The target is the single-stranded DNA-binding protein from Flavobacteriia.

Target sequence: MSLRNKITLIGRTGKDVEIVQFENGKLAKVSLATSDYYTNALGEKVEETQWHNLVCNGKLADLMEKYVEKGKEIAVEGKVVYRNYDDKEGQKRYITEVRVDQLVLLGSK

Starting nanobody, numbered sequentially along the chain: QVQLVETGGGLVQPGGSLRLSCTASGFTFSIRPMTWYRQAPGKQRELVAVIMSIGGPTNYTDSVRGRFTISRDNTKNMVYLQMNSLKPEDTAVYYCNVGSDDSWGQGTQVTVSS

The two are predicted to dock like this:
């Protein structure tokens, strides 16, 4: 496990987990919302939410499929992956993903 | 292979404090999130707190937020739970864990009673 590319996120899932099944494994995809709170220059309290694209495979994909539903609070560690591809119309598209390697299911009621 | 030893429990009065310690071995401690769980009689084991691997972000179940503090010492492979303003509802056996793993120690009993 490398510390050169490490990200930690704690938040709530925005949708049910998407499972992509392959011949020799599966991939779980889920969006995670993280919220920060600060006071702006006008003295107003602001909530800032960032969305993260989580992907995982193997044992973690199984755990996500079983226990992670929309709105579930989780903590993850992983690495950030920046990808791009050309779509059907030849336009370059950019995707930022977090490849999850640690998952903690948080037990909020 | 994973070995977890919890200590520091005891009997305290409501409003009192205790500090729990967990010694961990059998894995690379510094790169794993660590957790505390508790189990009251007749209830399911519940998450209390988590501390992520690099000195890092913590989270707490609502009933202990502001009263309990999780911390870790990567040089000693230890996790701590400082428990302040204890209430009878905090009475339970407390367990540390590596993430949400299935390997458990014997736990340490905390009893809050007047």
């Amino acid at each position: 496990m490398s510390l050169r590319n490490k990200i930690t996120l704690i938040g709530r899932t925005g949708k049910d987990v998407e499972i992509v099944q392959f011949e020799n494994g599966k991939l779980a995809k889920v969006s995670l919302a993280t919220s920060d709170y600060y006071t702006n220059a006008l003295g107003e309290k602001v909530e800032e939410t960032q969305w993260h694209n989580l992907v995982c495979n193997g044992k973690l994909a199984d755990l996500m499929e079983k226990y992670v539903e929309k709105g579930k609070e989780i903590a993850v560690e992983g690495k950030v992956v920046y990808r791009n591809y050309d779509d059907k119309e030849g336009q370059k598209r950019y995707i930022t993903e977090v490849r999850v390697d640690q998952l903690v299911l948080l037990g909020s009621k | 292979q994973v070995q977890l030893v919890e200590t520091g429990g005891g009997l305290v009065q409501p409003g009192g404090s205790l500090r729990l310690s967990c010694t961990a071995s059998g894995f690379t401690f510094s790169i794993r999130p660590m957790t505390w769980y508790r189990q009251a009689p007749g209830k399911q084991r519940e998450l209390v707190a988590v501390i992520m691997s690099i000195g890092g972000p913590t989270n707490y179940t609502d009933s202990v937020r502001g009263r309990f503090t999780i911390s870790r010492d990567n040089t000693k492979n230890m996790v701590y739970l400082q428990m302040n303003s204890l209430k009878p509802e905090d009475t339970a056996v407390y367990y540390c864990n590596v993430g949400s793993d299935d390997s458990w120690g014997q736990g340490t009993q905390v009893t809050v009673s007047s």

All structures and binding effects described here are computed predictions, not experimental results.

## Mutant 1

When V50->L, I54->Q and P57->Y are modeled together in CDR2, the complex is destabilized. In the starting design, these binder residues pack against target V104, L3 and T8, respectively. The mutant has no reliable predicted pose, so crowding by the larger side chains is only a possible explanation. The starting design remains the current lead.

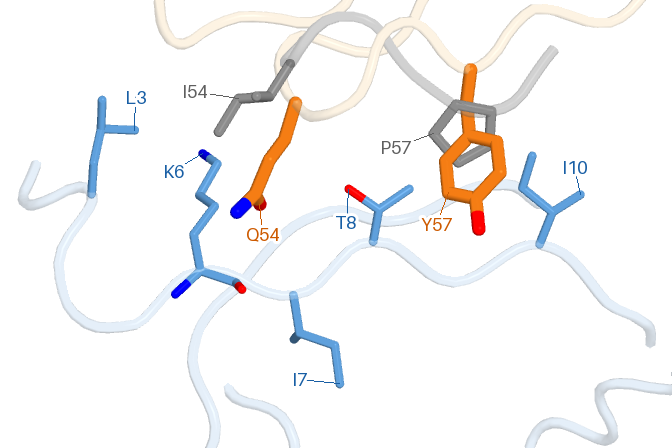
I54->Q and P57->Y near target L3, K6, T8 and I10, with old side chains in gray, new ones in orange and target residues in blue. These views use one predicted model apiece and draw its polar contacts as dashes; the text goes by what most predictions agree on, which may be fewer bonds.

## Mutant 2

If I31->W (CDR1) and G99->L (CDR3) are introduced, the predicted verdict for binding is severe impairment. Binder I31 rests against target M1, while G99 only grazes target V104. Both changes add hydrophobic bulk, but the mutant cannot be placed with confidence and the cause is unresolved. Neither is kept.

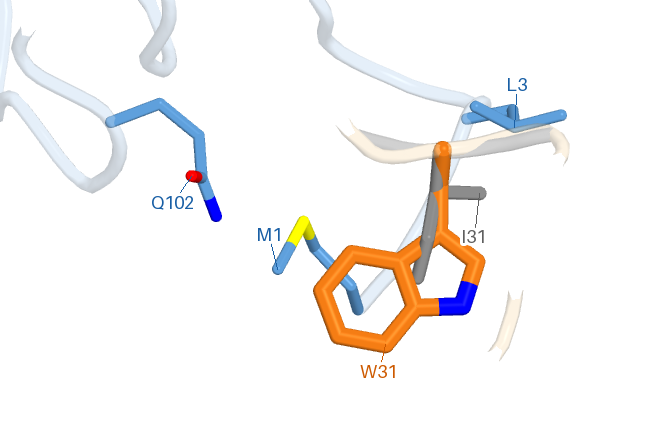
I31->W overlaid on the earlier pose, with target M1, L3 and Q102.

## Mutant 3

The predicted effect of I31->D and N59->P on binding is positive. Binder D31 still packs against target M1 and adds a hydrogen bond to its backbone, which isoleucine's side chain cannot form. In CDR2, P59 keeps the asparagine's contact with target I10 but here loses L106. The added bond is a plausible source of the gain, though neither change is tested alone. This mutant becomes the current lead.

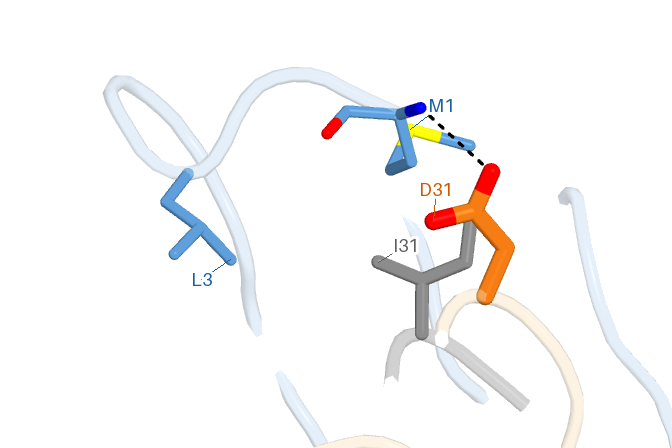
I31->D beside target M1 and L3.

## Mutant 4

According to the model, R32->Y with P33->I in CDR1 likely enhances binding. Y32 gives up the arginine's hydrogen bond to target Q102 but still packs there. I33 retains the proline's contacts with target Q102 and V104, reaches E77, and forms a backbone hydrogen bond to Q102, perhaps helped by the amide hydrogen that proline lacks. Binder T35 also gains contact with target V104, and binder S100 shifts its hydrogen bond from the backbone of target L105 to that of L103. Both changes enter the current lead.

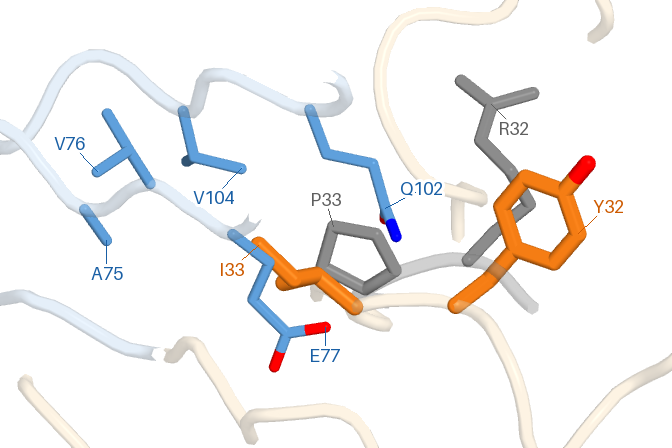
R32->Y and P33->I with target A75, V76, E77, Q102 and V104.

## Mutant 5

When S53->G, S100->G and D102->R are modeled, the complex is strongly destabilized. In CDR2, losing the S53 hydroxyl removes hydrogen bonds to target K6 and E77, leaving the backbone bond to E77. In CDR3, G100 cannot bond to the target L103 backbone as serine does, and R102 loses the aspartate's faint contact with target K59. The lost polar contacts probably contribute, and the mutant is discarded.

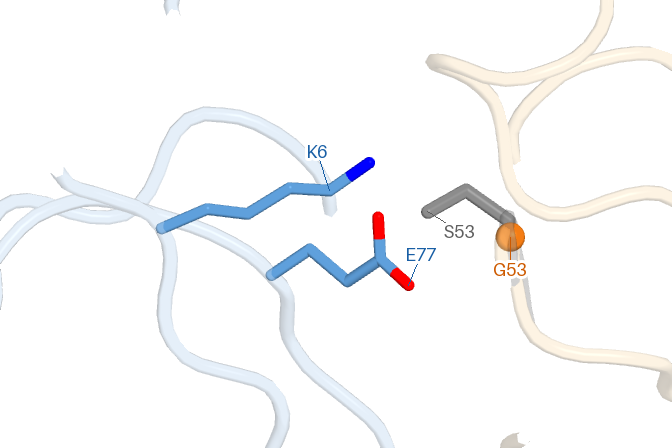
S53->G beside target K6 and E77.

## Mutant 6

If D31->M and S53->R are introduced, binding is predicted to be greatly impaired. M31 packs against target M1 and L3 but loses the hydrogen bond to the M1 backbone. R53 trades the serine's side-chain hydrogen bonds for a salt bridge with target E77, which also puts its positive charge close to target K6. A small neutral hydroxyl may suit these oppositely charged neighbors better. The current lead stands.

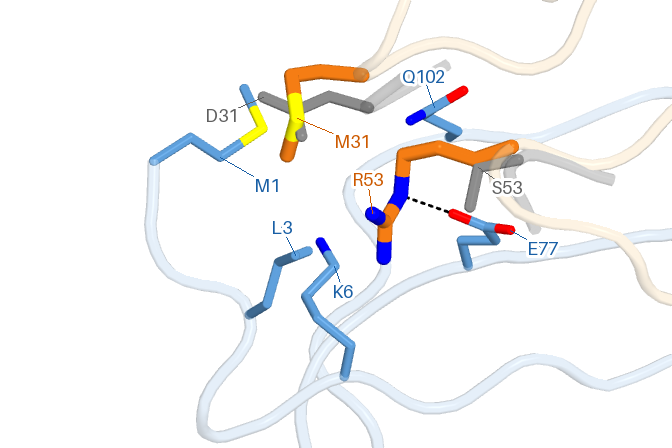
D31->M and S53->R with target M1, L3, K6, E77 and Q102.

## Mutant 7

The computed effect of I33->E and M52->F on binding is strongly negative. In the current lead, I33 lies against target E77, Q102 and V104, and M52 in CDR2 spans target T8, I10, A75 and E77. No dependable pose emerges for the mutant. Glutamate could repel target E77, and a rigid ring may fit less well than flexible methionine. Both changes are dropped.

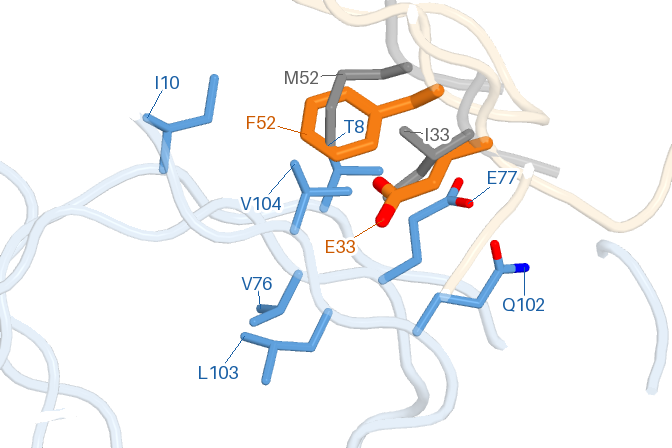
I33->E and M52->F with target T8, I10, V76, E77, Q102 and V104.

## Mutant 8

The model indicates that combining T35->F, M52->V and D102->E likely diminishes binding sharply. The mutant's placement is uncertain, leaving only the old contacts as a guide. Phenylalanine may be too large where T35 meets target V104, and valine too short to cover the strand surface under M52. Binder D102 only brushes target K59 at this stage. Nothing is carried forward.

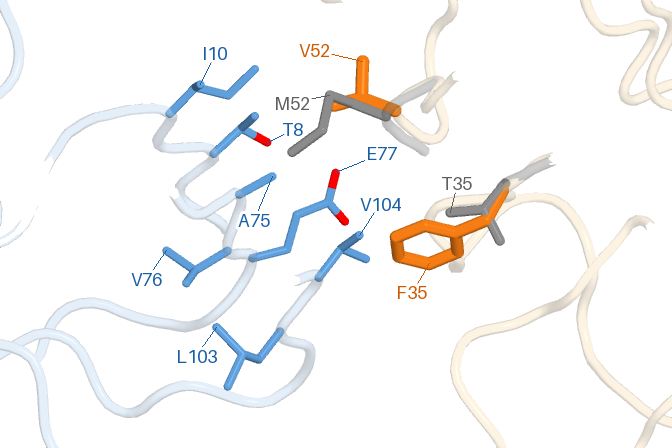
T35->F and M52->V overlaid on the earlier pose, with target T8, I10, A75, E77 and V104.

## Mutant 9

When S30->D (CDR1) and P57->N (CDR2) are modeled, the complex is about as stable as before. D30 loses the serine's marginal contact with target K6, while N57 packs against target I10 as proline does. Binder M52 loses contact with target T8 at no evident cost. The current lead is retained.

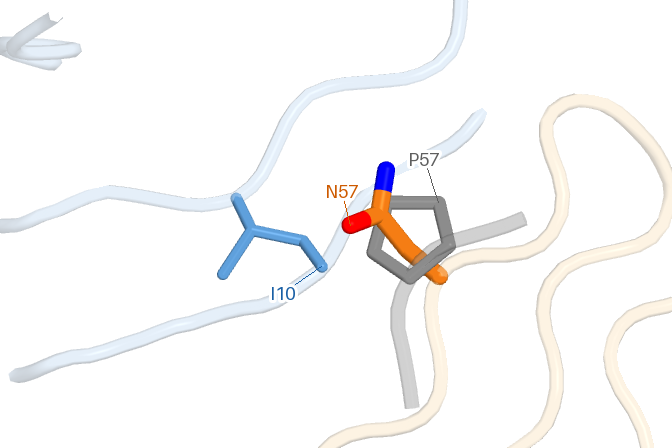
P57->N beside target I10.

## Mutant 10

If P57->V and G99->K are introduced, the predicted verdict is essentially no change. Neither new residue holds a steady contact, whereas P57 packs against target I10 and G99 skims target Q102 to V104. Binder P59 also loses target I10 and L106, and binder S100 loses its bond to the target L103 backbone. The contacts do not explain why these losses are tolerated. Neither change is adopted.

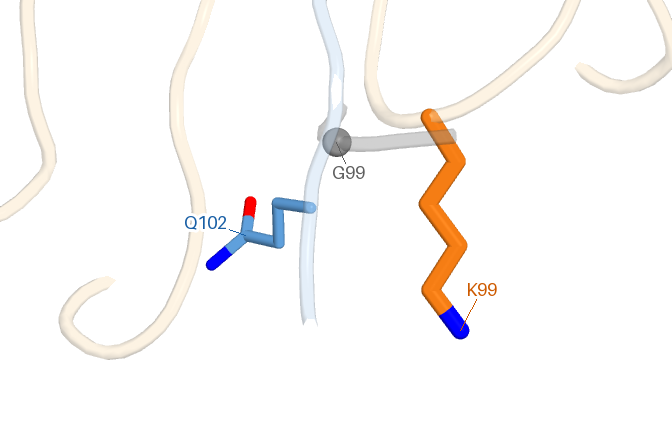
G99->K near target Q102.

## Mutant 11

The predicted effect of G99->A, S100->Q and D101->S in CDR3 is positive. In place of the serine's bond to the target L103 backbone, the longer Q100 hydrogen-bonds to the backbone of target L105 and packs against that residue. A99 remains marginal, and position 101 has no steady contact before or after. Binder framework residue L47 gains contact with target V104. Q100 offers the clearest explanation, but its contribution is not isolated. All three changes join the current lead.

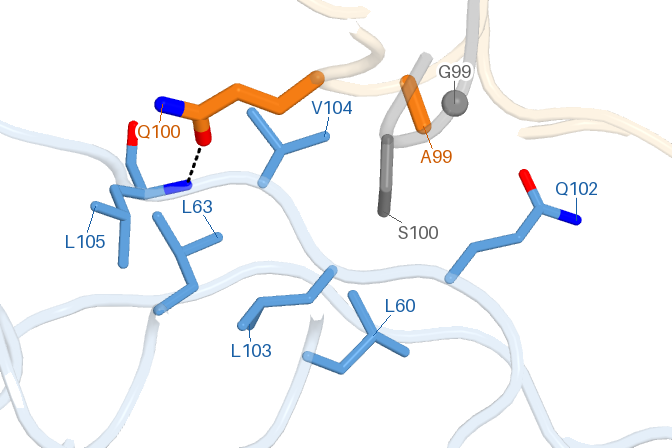
G99->A and S100->Q with target L60, L63 and Q102 to L105.

## Mutant 12

From the model, G56->N with P57->I likely has little effect on binding. Binder position 56 makes no lasting contact as either residue, and I57 touches target I10 more lightly than proline does. This stretch of CDR2 appears peripheral. The current lead is unchanged.

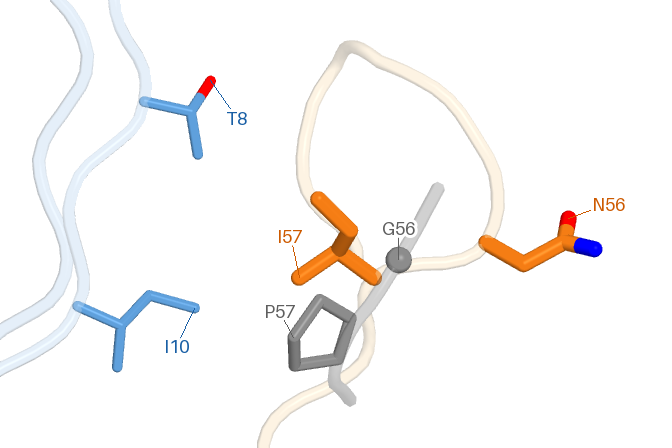
G56->N and P57->I near target T8 and I10.

## Mutant 13

When P57->V and P59->N are modeled, the complex is largely unaffected. V57 only grazes target I10. N59 keeps target L106 but loses I10, both of which P59 contacts in the current lead, and binder I54 picks up target K6. Restoring the starting asparagine costs little, which hints that D31 mattered more in mutant 3. The prolines stay.

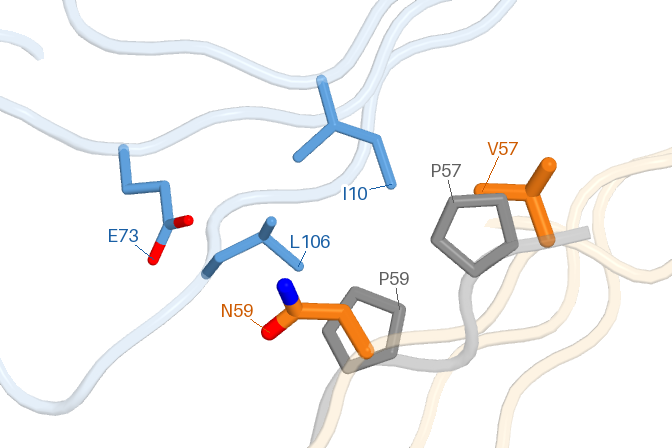
P57->V and P59->N with target I10, E73 and L106.

## Mutant 14

If T28->V and T35->N are introduced in CDR1, the expected verdict for binding is impairment. Position 28 has no steady target contact in either form, and N35 packs against target V104 as threonine does. The contacts therefore do not account for the decline, although a polar amide may suit valine less well than threonine's methyl group. The mutant is set aside.

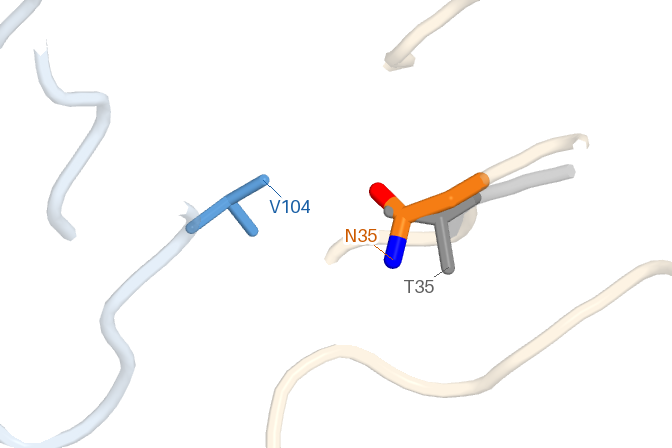
T35->N beside target V104.

## Mutant 15

The modeled effect of I33->V, T35->F and Q100->D on binding is strongly negative. No trustworthy pose is obtained. Valine could thin the packing of I33 on target E77, Q102 and V104, phenylalanine could crowd V104, and aspartate is shorter than the glutamine that reaches target L105. Their separate effects are unknown, and none is kept.

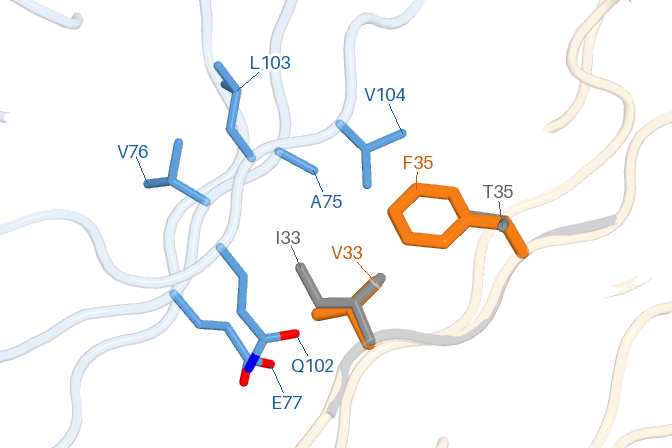
I33->V and T35->F overlaid on the earlier pose, with target A75 to E77 and Q102 to V104.

## Mutant 16

By the model's account, D31->H, T35->Y and S53->N together likely weaken binding greatly. In the current lead, D31 packs against target M1 and makes backbone hydrogen bonds with target K6 and Q102, while S53 bonds to K6 and E77. The mutant's pose is unresolved. Larger side chains may disturb this network, and an aromatic ring again replaces T35 beside target V104. The current lead holds.

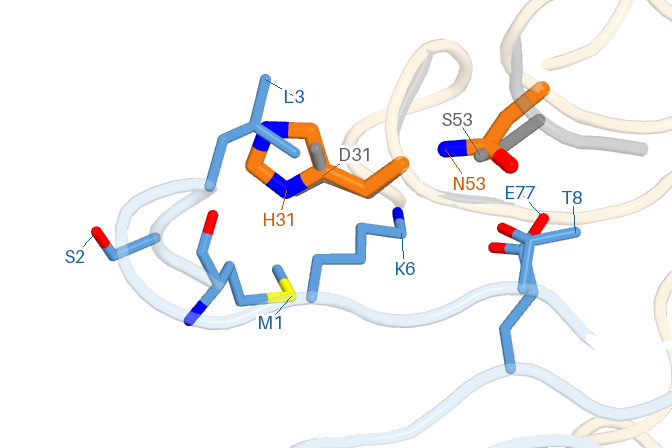
D31->H and S53->N overlaid on the earlier pose, with target M1, L3, K6 and E77.

## Mutant 17

When Y32->M and P59->V are modeled, the stability of the complex is about the same. M32 keeps the tyrosine's contact with target Q102 but not M1, and V59 packs against target I10 and L106 as proline does. Both sites seem to accept other nonpolar side chains. Neither change is taken up.

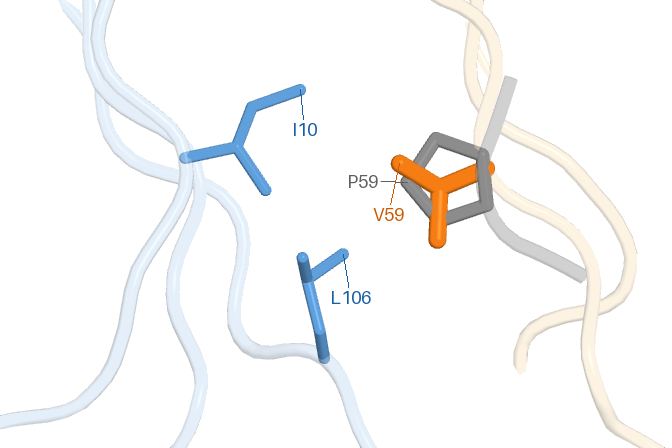
P59->V with target I10 and L106.

## Mutant 18

If S53->A, A99->R and D102->E are introduced, the predicted verdict is severe impairment. A53 keeps the backbone bond to target E77 but loses the hydroxyl's bonds to K6 and E77. In the current lead, binder D102 forms a salt bridge with target K59, which E102 fails to keep despite its like charge. R99 only brushes target Q102, and binder I54 gains contact with target K6. The lost polar contacts are the likeliest cause, and the mutant is not retained.

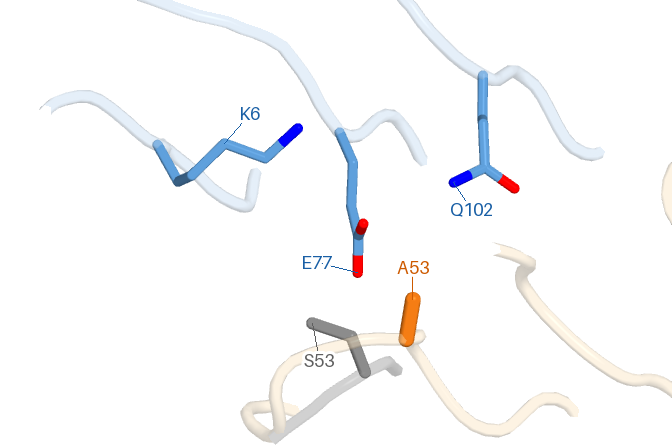
S53->A with target K6, E77 and Q102.

## Mutant 19

The predicted effect of I33->F and P59->M on binding is strongly negative. F33 keeps the isoleucine's contacts and extends onto target A75 and V76, but binder M52 loses target A75 and E77, and binder Y32 loses target Q102. M59 keeps target I10 without L106, and binder Q100 gains target L63. The ring may win its extra contacts by displacing its neighbors. Both changes are dropped.

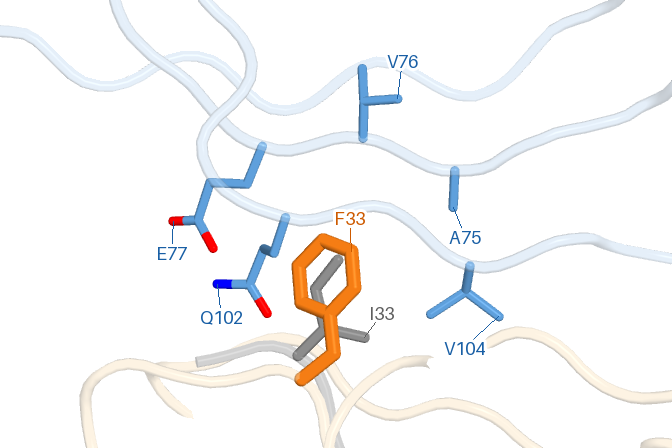
I33->F with target A75, V76, E77, Q102 and V104.

## What the predictions favor

The best design overall is mutant 11, carrying I31->D, R32->Y, P33->I, N59->P, G99->A, S100->Q and D101->S. It is predicted to bind far better than the starting nanobody, with moderate confidence in the interface.

Final sequence: QVQLVETGGGLVQPGGSLRLSCTASGFTFSDYIMTWYRQAPGKQRELVAVIMSIGGPTPYTDSVRGRFTISRDNTKNMVYLQMNSLKPEDTAVYYCNVAQSDSWGQGTQVTVSS

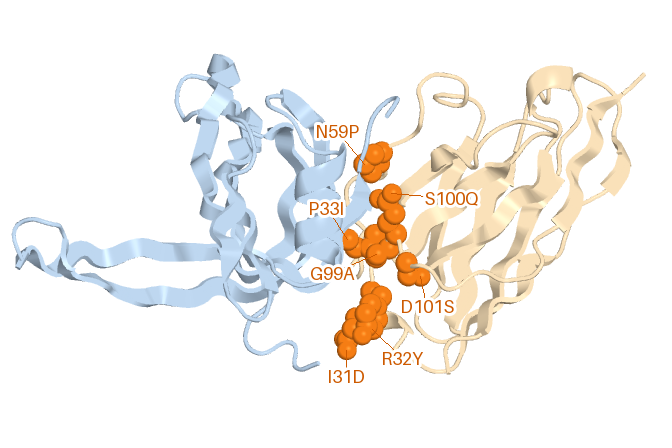
The final complex, with the target in pale blue, the binder in pale orange and side chains that differ from the start as orange spheres.

The predictions favor moderately sized, largely nonpolar side chains over the target's strands: binder I33, T35 and L47 around target V104, and flexible M52 across target T8, I10, A75 and E77. Polar contacts surround this patch. Binder D31 sits by target M1, the small S53 hydroxyl links target K6 and E77, Q100 reaches the target L105 backbone, and D102 pairs with target K59. Binder positions 32, 56, 57 and 59 tolerate some variation.

The predictions disfavor aromatic rings at binder positions 31, 33, 35 and 52, added negative charge at 33, and replacement of S53 or D102. Each of these changes appears only alongside others, so the individual preferences remain inferences.